Interviewer: Which surface does the binder cover on this target, a bacterial thioredoxin-like fold domain-containing protein?

The target sequence is MIIKILGPGCRNCRNLEKNTREALASLGIDAGIEAVTDYAQIAGYGLMQTPGLVVDGQLVLAGKVPSTEELTTILSSR

The starting nanobody, numbered sequentially along its chain, is QVQLQESGGGLVQAGGSLRLSCAVSGSIFSIIYMGWYRQAPGKQREFVASIAIDQPIEYRDSVKGRFTISRDNAKNTVYLQMNSLKPEDTAVYYCNALVRLEDSDGFPNFYWGQGTQVTVSS

In silico complex, binder last:
């Protein structure tokens, strides 16, 4: 599982990363998290709002910071 | 509401120059990023150049040294000066911006313009 956080490193981006790490830990998943901060690369994913979450090359959410519990559900369904 | 309007496209002979403009209008708090992309018929849209408040100016390698991106903050406008144009530069050029709205929840939005045609004849 490869996780990317799309965004320029704002507070919402850091909170999304934090909640994602907590969700991975609760699932026992050892996954790398990469921050993608280059706006041209971010735009290439078709993101309409920042931050975005990409799981195994698929954009799964944008423009929100789900709770750790919500992210656990999102990640376990993959 | 935010709108992006490209202008300055047209027909030009190889070796010529064009200056594209992208004006951003609407109730905006700040413009974080502006970029130019292009798409030729039957091809994927590709990055050309970008300017952002917190990142270096970037260029696609094939246009570096020929194209120059610049920004006029007072007019909320970005420019693309295109020199030494080649037939392979023929495409529709799109402006893209990441914008923070005045009344947003702090989640910046991407916007795209409708595009402007650039045709470079050999």
């Amino acid at each position: 599982m490869i996780i990317k956080i799309l965004g320029p490193g704002c507070r919402n981006c850091r909170n999304l990363e934090k909640n994602t790490r907590e969700a991975l830990a609760s699932l026992g998943i050892d996954a790398g998290i990469e921050a993608v901060t280059d706006y041209a690369q971010i735009a290439g994913y078709g993101l309409m709002q920042t931050p975005g979450l990409v799981v195994d090359g698929q954009l799964v959410l944008a423009g929100k910071v789900p709770s750790t519990e919500e992210l656990t559900t999102i990640l376990s369904s993959r | 509401q935010v709108q992006l309007q490209e202008s300055g496209g047209g027909l030009v002979q190889a070796g010529g120059s064009l200056r594209l403009s992208c004006a951003v209008s609407g109730s905006i708090f700040s413009i974080i990023y502006m970029g130019w992309y292009r798409q030729a018929p039957g091809k994927q849209r590709e990055f050309v150049a970008s300017i952002a408040i917190d990142q270096p100016i970037e260029y696609r390698d094939s246009v570096k040294g020929r194209f120059t991106i610049s920004r006029d903050n007072a007019k909320n406008t970005v420019y693309l000066q295109m020199n030494s144009l080649k037939p392979e530069d023929t495409a529709v050029y799109y402006c893209n911006a990441l914008v923070r709205l005045e009344d947003s929840d702090g989640f910046p939005n991407f916007y795209w313009g409708q595009g402007t045609q650039v045709t470079v004849s050999s």

Designer: The site spans the target's Cys10 to Asn12, a partly helical stretch from Thr37 to Ala43, and loops at Leu47 to Pro51 and Gly63 to Val65. All structures and outcomes here are computed, and none is measured.

Interviewer: The starting nanobody is the first parent, and has no reliable pose to read contacts from. Does p.Gln55Asp/p.Asn96Tyr, in CDR2 and CDR3, lose or gain affinity?

Designer: It loses predicted affinity. Its placement is also uncertain, so contacts offer no explanation.

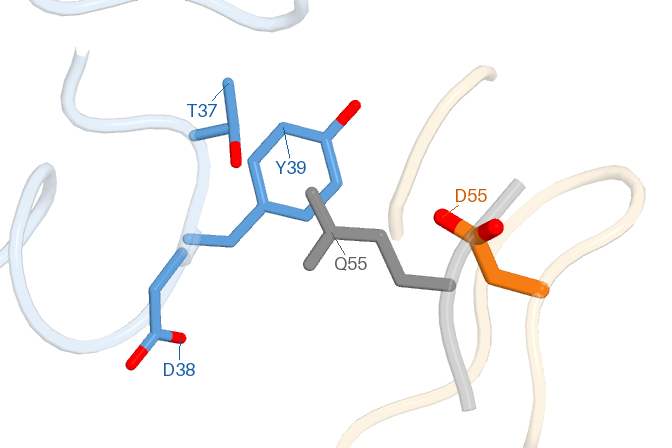
Close-up of p.Gln55Asp, with the old side chain gray, the new one orange, and target Thr37, Asp38 and Tyr39 blue. Here and below, any dashes link polar atoms that lie close in one sampled model; a bond that most other predictions lack is treated as absent in the text.

Interviewer: With Gln55's partners still unknown, should I expect p.Gln55Glu to boost binding?

Designer: No, expect a decline, again without a dependable pose. Glutamate keeps glutamine's length but trades a hydrogen-bond donor for negative charge, which may be unwelcome here.

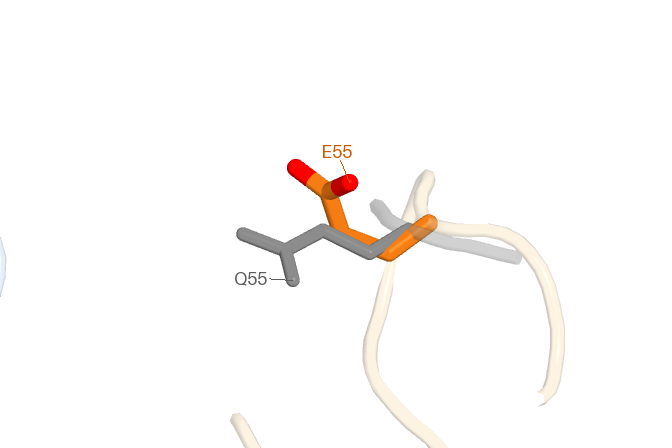
Close-up of p.Gln55Glu, the old binder laid onto the new pose, with no target residue near enough to draw.

Interviewer: Does p.Asn96His/p.Glu102Arg, at CDR3 positions with no known contacts, weaken binding?

Designer: No, it strengthens predicted binding, and becomes the parent. A credible pose emerges, with His96 against target Ala43 and Arg102 making no lasting contact. The ring may improve the fit, or the charge reversal may act indirectly, but neither replacement is isolated.

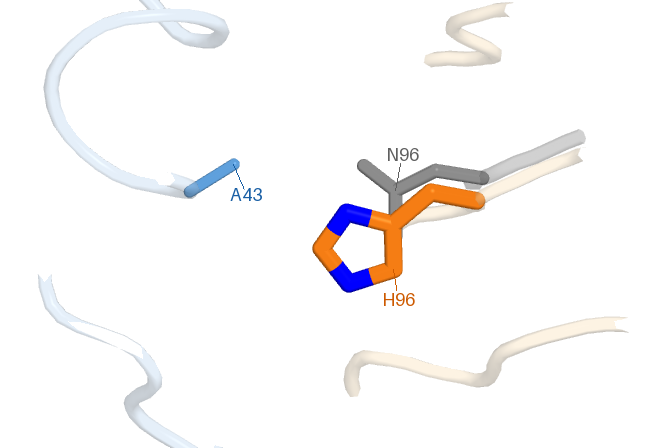
Close-up of p.Asn96His with target Ala43.

Interviewer: Tyr33 in CDR1 rests on target Tyr39 and Ala40, while Asn109 in CDR3 lies against target Gln49 and hydrogen-bonds to it. Would p.Tyr33Arg/p.Asn109Asp mature affinity?

Designer: No, it sharply erodes predicted affinity, and the pose becomes uncertain. Losing an aromatic face, losing an amide donor, or adding charges could each contribute.

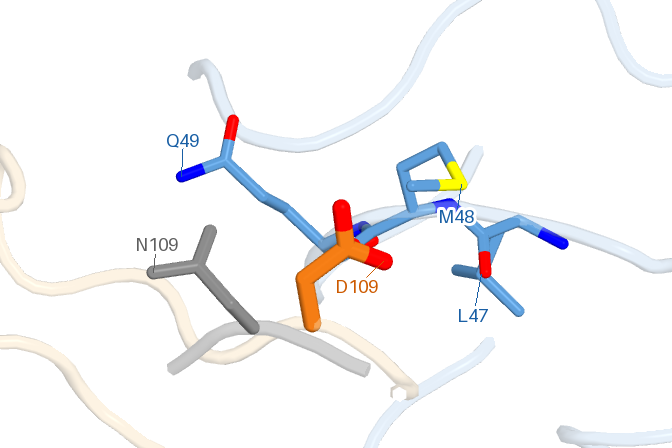
Close-up of p.Asn109Asp laid onto the parent's pose, with target Leu47, Met48 and Gln49.

Interviewer: Asp54 in CDR2 touches and hydrogen-bonds to target Tyr39. Phe110 in CDR3 nestles among target Ile42, Ala43, Leu47 and Met48, bonding backbone to backbone with Met48. Would p.Asp54Gly/p.Phe110Tyr lose grip?

Designer: Yes, its modelled grip loosens greatly, leaving no clear placement. Glycine removes a hydrogen-bonding side chain, and tyrosine brings a hydroxyl to a greasy patch. Either could be costly.

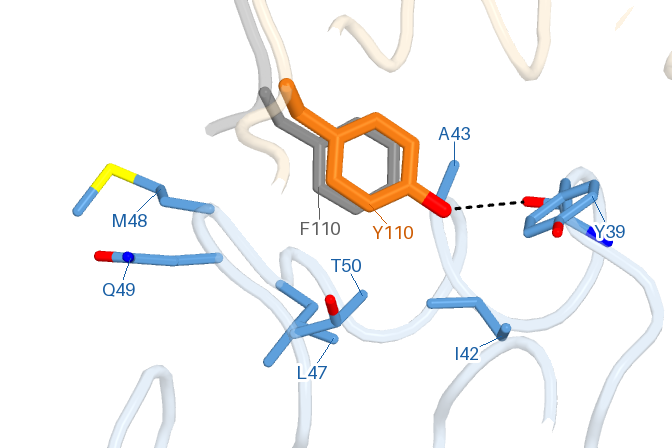
Close-up of p.Phe110Tyr with target Ile42, Ala43, Leu47 and Met48.

Interviewer: Ile32 in CDR1 leans on target Tyr39, and Phe107 in CDR3 on target Asn12, Pro51, Gly63, Lys64 and Val65. Does p.Ile32Val/p.Phe107Thr favour or disfavour binding?

Designer: It disfavours predicted binding, and the pose is no longer trustworthy. Both side chains shrink, so they probably cover less of the target.

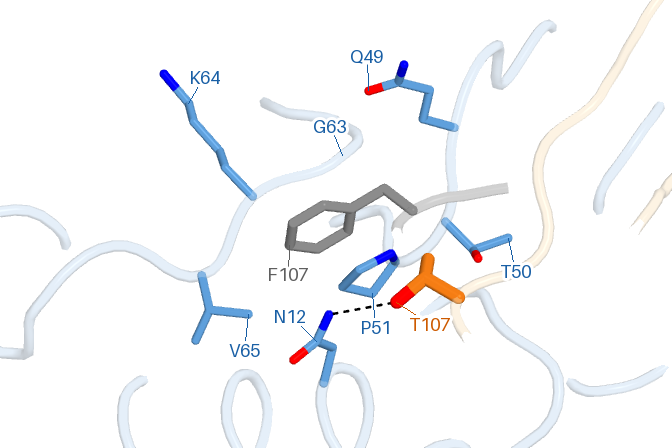
Close-up of p.Phe107Thr with target Asn12, Pro51, Gly63, Lys64 and Val65.

Interviewer: Take that same Phe107, set between the target's Pro51 and Val65 loops. Does p.Phe107Tyr alone lose or gain affinity?

Designer: It loses predicted affinity, with no settled pose. Only a hydroxyl is added, so I infer that this spot suits a wholly nonpolar ring, which fits the threonine result too.

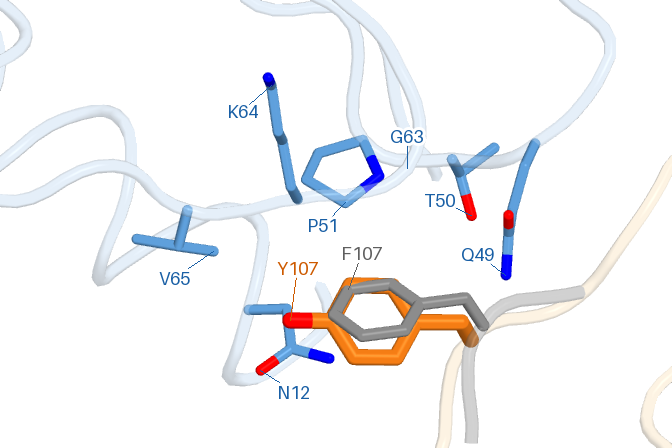
Close-up of p.Phe107Tyr with target Asn12, Pro51, Gly63, Lys64 and Val65.

Interviewer: Tyr33 covers target Tyr39 and Ala40. Gln55 touches Tyr39 and hydrogen-bonds to the target backbone at Thr37 and Tyr39. Should p.Tyr33Thr/p.Gln55Ile boost binding?

Designer: No, expect a steep decline, and the model cannot place it reliably. Threonine lacks the broad ring, and isoleucine's side chain cannot hydrogen-bond. Their separate costs are unknown.

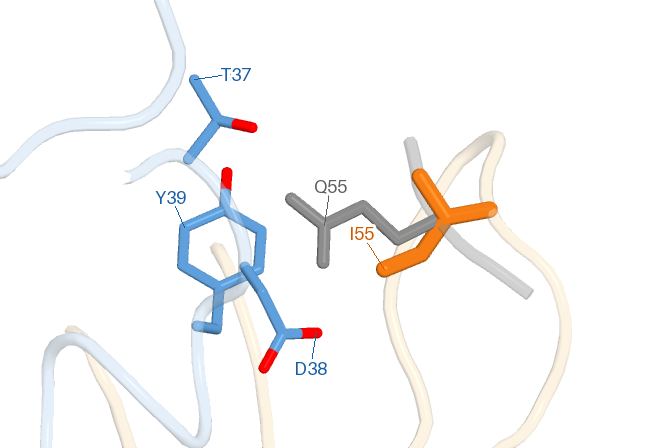
Close-up of p.Gln55Ile laid onto the parent's pose, with target Thr37, Asp38 and Tyr39.

Interviewer: Asp54 bonds to target Tyr39, and Phe110 occupies the target's patch around Ile42 and Leu47. Does p.Asp54Gly/p.Phe110Ser weaken binding?

Designer: Yes, severely, in the prediction, and the pose is unresolved. Serine would leave much of that patch uncovered, though the glycine may share responsibility.

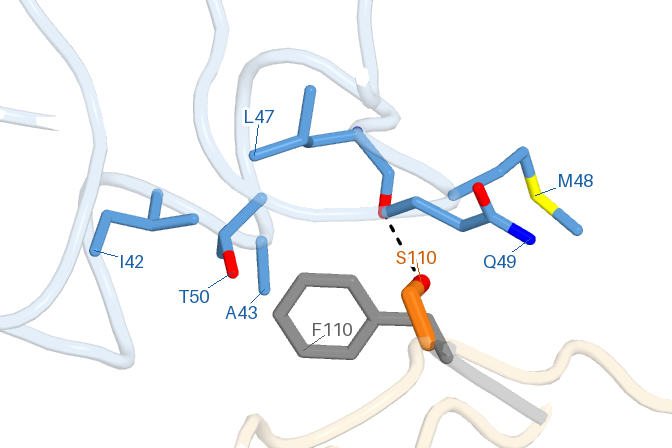
Close-up of p.Phe110Ser with target Ile42, Ala43, Leu47 and Met48.

Interviewer: In this parent, Gln55 reaches the target backbone at Thr37 and Tyr39. Would p.Gln55Asp alone mature affinity?

Designer: No, it erodes computed affinity and leaves the placement doubtful. Aspartate is shorter, cannot ordinarily donate a hydrogen bond, and would sit near target Asp38. Together with the glutamate result, this suggests an acid suits the position poorly.

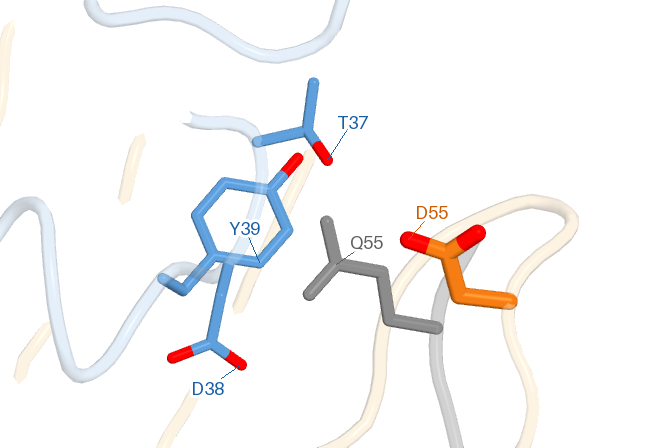
Close-up of p.Gln55Asp with target Thr37, Asp38 and Tyr39.

Interviewer: Tyr33 meets target Tyr39 and Ala40, and His96 meets target Ala43. Would p.Tyr33Phe/p.His96Glu lose grip?

Designer: Yes, its predicted grip loosens, with no convincing pose. Glutamate may be uncomfortable against alanine's methyl group, or the tyrosine hydroxyl may matter. This round cannot tell them apart.

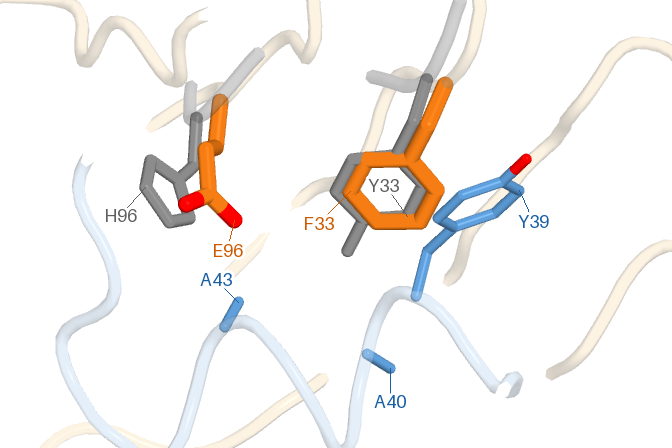
Close-up of p.Tyr33Phe/p.His96Glu with target Tyr39, Ala40 and Ala43.

Interviewer: Gln55 bonds to the target's backbone, while Phe110 sits against its Leu47 and Met48. How does p.Gln55Asn/p.Phe110Asp affect binding?

Designer: It strongly disfavours predicted binding, and no firm pose remains. Asparagine keeps the amide but may fall short of its partners, and burying aspartate among hydrocarbon side chains is usually expensive.

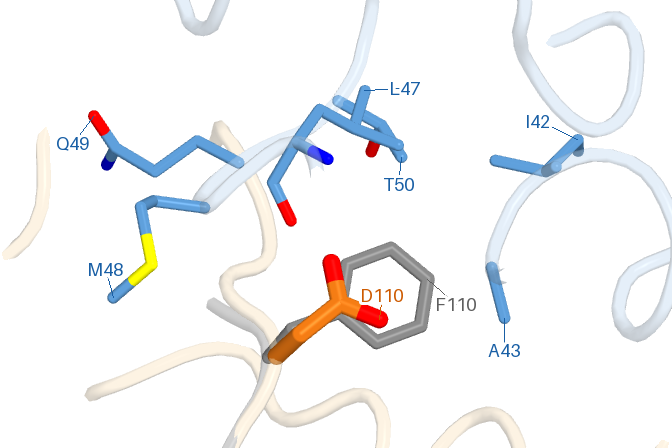
Close-up of p.Phe110Asp laid onto the parent's pose, with target Ile42, Ala43, Leu47 and Met48.

Interviewer: Ile32 lies against target Tyr39. Does p.Ile32His lose or gain affinity?

Designer: It loses predicted affinity, and its position on the target is unclear. With the earlier valine variant, this hints that isoleucine's nonpolar bulk suits the tyrosine ring, although valine came with another replacement.

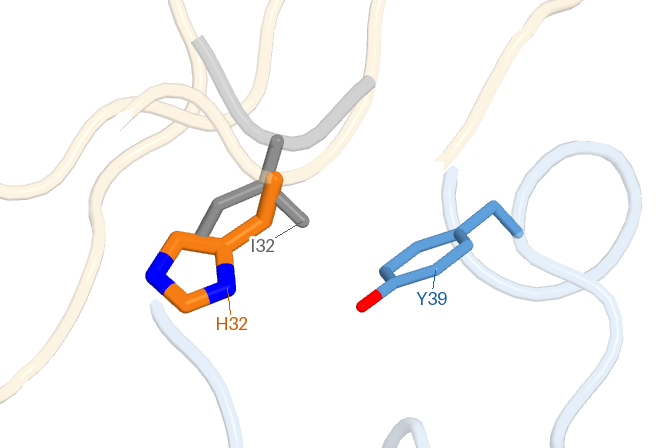
Close-up of p.Ile32His with target Tyr39.

Interviewer: Given Asp54's bond to target Tyr39 and Phe110's seat beside target Ile42 and Met48, should p.Asp54Arg/p.Phe110Gln boost binding?

Designer: No, expect a large decline, without a usable pose. Arginine reverses the charge and adds bulk, while glutamine offers a polar tip to a nonpolar surface. Both are plausible causes.

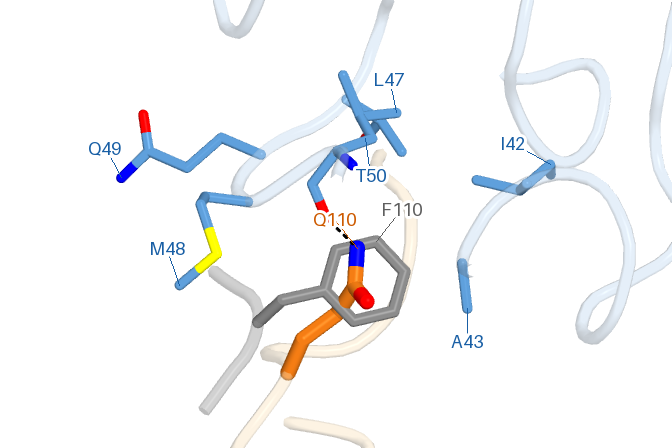
Close-up of p.Phe110Gln with target Ile42, Ala43, Leu47 and Met48.

Interviewer: Neither Glu58 in CDR2 nor Asp105 in CDR3 holds a persistent target contact. Does p.Glu58Lys/p.Asp105Asn weaken binding?

Designer: No, it greatly strengthens predicted binding, and becomes the parent. Lys58 forms a salt bridge with target Asp38, while Asn105 still has no regular partner. Binder Tyr37 now meets target Ala40 and Ala43, and Phe110 reaches target Tyr39. Meanwhile, binder Ile32 and Ala52 leave Tyr39, and Gln55 loses its bond to that residue's backbone. Turning possible repulsion from Asp38 into attraction is an appealing explanation, but the two replacements arrive together.

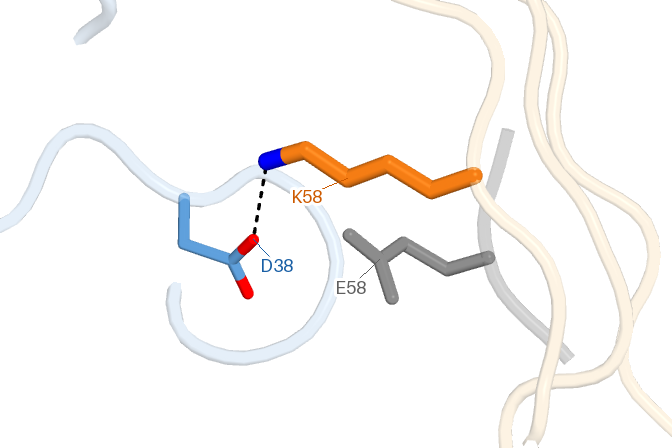
Close-up of p.Glu58Lys with target Asp38.

Interviewer: Asp54 still hydrogen-bonds to target Tyr39. Would p.Asp54Pro mature affinity?

Designer: No, it erodes predicted affinity. Pro54 makes no sustained contact, and neighbouring Gln55 stops resting against Tyr39. The missing bond may matter, as it may for glycine and arginine here, and proline could also reshape the loop.

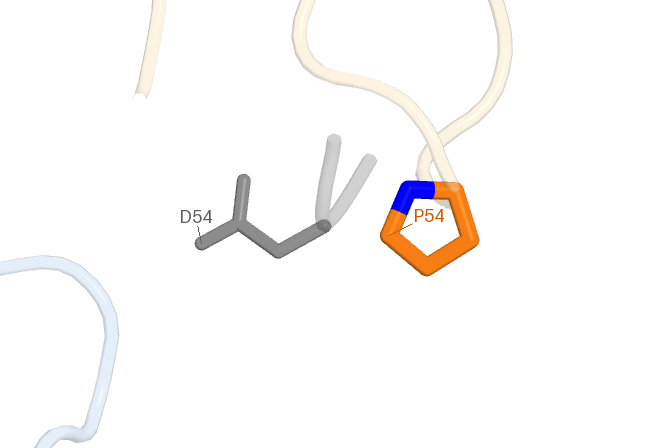
Close-up of p.Asp54Pro, the old binder laid onto the new pose, with no target residue near enough to draw.

Interviewer: Pro108 in CDR3 makes a backbone-to-backbone hydrogen bond with target Thr50. Would p.Pro108Asp lose grip?

Designer: No, its modelled grip tightens, and it becomes the parent. Asp108 keeps that bond and adds hydrogen bonding from its backbone to Thr50, plausibly because it has the backbone NH that proline lacks. Binder Ile32 returns to target Tyr39, and Tyr33 gains target Ala40 and Ala43. Binder Tyr37 leaves both alanines, and binder Phe47 leaves Ala40.

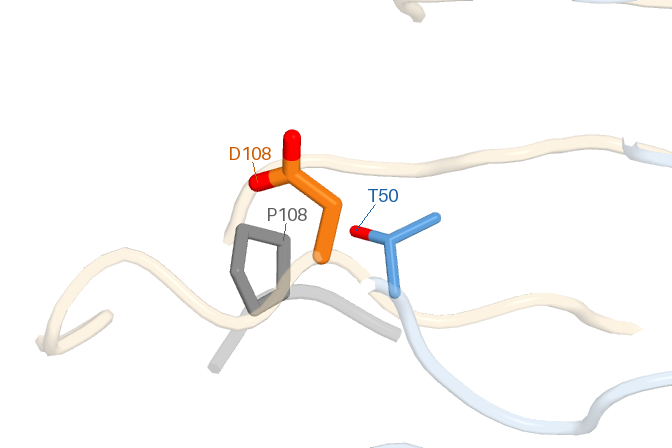
Close-up of p.Pro108Asp with target Thr50.

Interviewer: Asp108 bonds to target Thr50, and Phe110 covers target Ile42, Ala43, Leu47 and Met48. Does p.Asp108Ser/p.Phe110Val favour or disfavour binding?

Designer: It heavily disfavours predicted binding. Ser108 retains only the backbone-to-backbone bond. Val110 keeps Leu47 and Met48, backbone bond included, but misses Ile42 and Ala43. Binder Asp54 gains a bond to target Tyr39 and Phe107 touches target Gln49, but Tyr33 loses target Ala40 and Ala43, and Gln55 its bond to Tyr39's backbone. Valine seems too small to span the patch. Serine also has a backbone NH, so that group alone apparently does not secure the extra Thr50 bond.

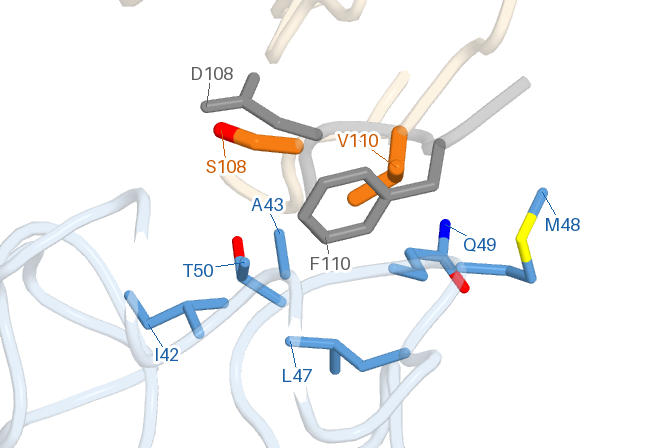
Close-up of p.Asp108Ser/p.Phe110Val with target Ile42, Ala43, Leu47, Met48 and Thr50.

Interviewer: Which design comes out best overall?

Designer: The one carrying p.Glu58Lys/p.Asn96His/p.Glu102Arg/p.Asp105Asn/p.Pro108Asp. Its predicted binding is far better than the starting nanobody's, and its interface is modelled with confidence.

Its sequence is QVQLQESGGGLVQAGGSLRLSCAVSGSIFSIIYMGWYRQAPGKQREFVASIAIDQPIKYRDSVKGRFTISRDNAKNTVYLQMNSLKPEDTAVYYCHALVRLRDSNGFDNFYWGQGTQVTVSS

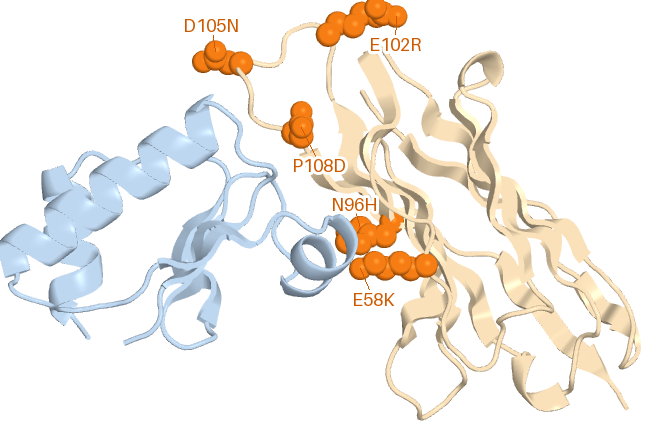
The whole final complex, with the target pale blue, the binder pale orange, and side chains that differ from the start as orange spheres.

Interviewer: So what does this target want from a binder?

Designer: The predictions favour a CDR3 that lays hydrogen bonds along the target between two nonpolar rings. Binder Phe107 sits by target Pro51 and Val65, and Phe110 spans target Ile42, Ala43, Leu47 and Met48. Between them, Asp108 bonds to target Thr50 and Asn109 to target Gln49. In the final model, binder Asn105 also bonds to target Arg11, and the backbones of Asn105 and Gly106 to target Asn12.

Around target Tyr39, they favour nonpolar surface from binder Ile32, Tyr33, Ala52 and Leu98, with Gln55's long, neutral amide reaching the target backbone. Binder Lys58 complements target Asp38, and His96 covers target Ala43.

They argue against acids at binder position 55, histidine at 32, proline at 54 and an added hydroxyl at 107. Smaller or more polar residues at 110, and substitutes for Tyr33, also look best avoided, though those replacements never appear alone.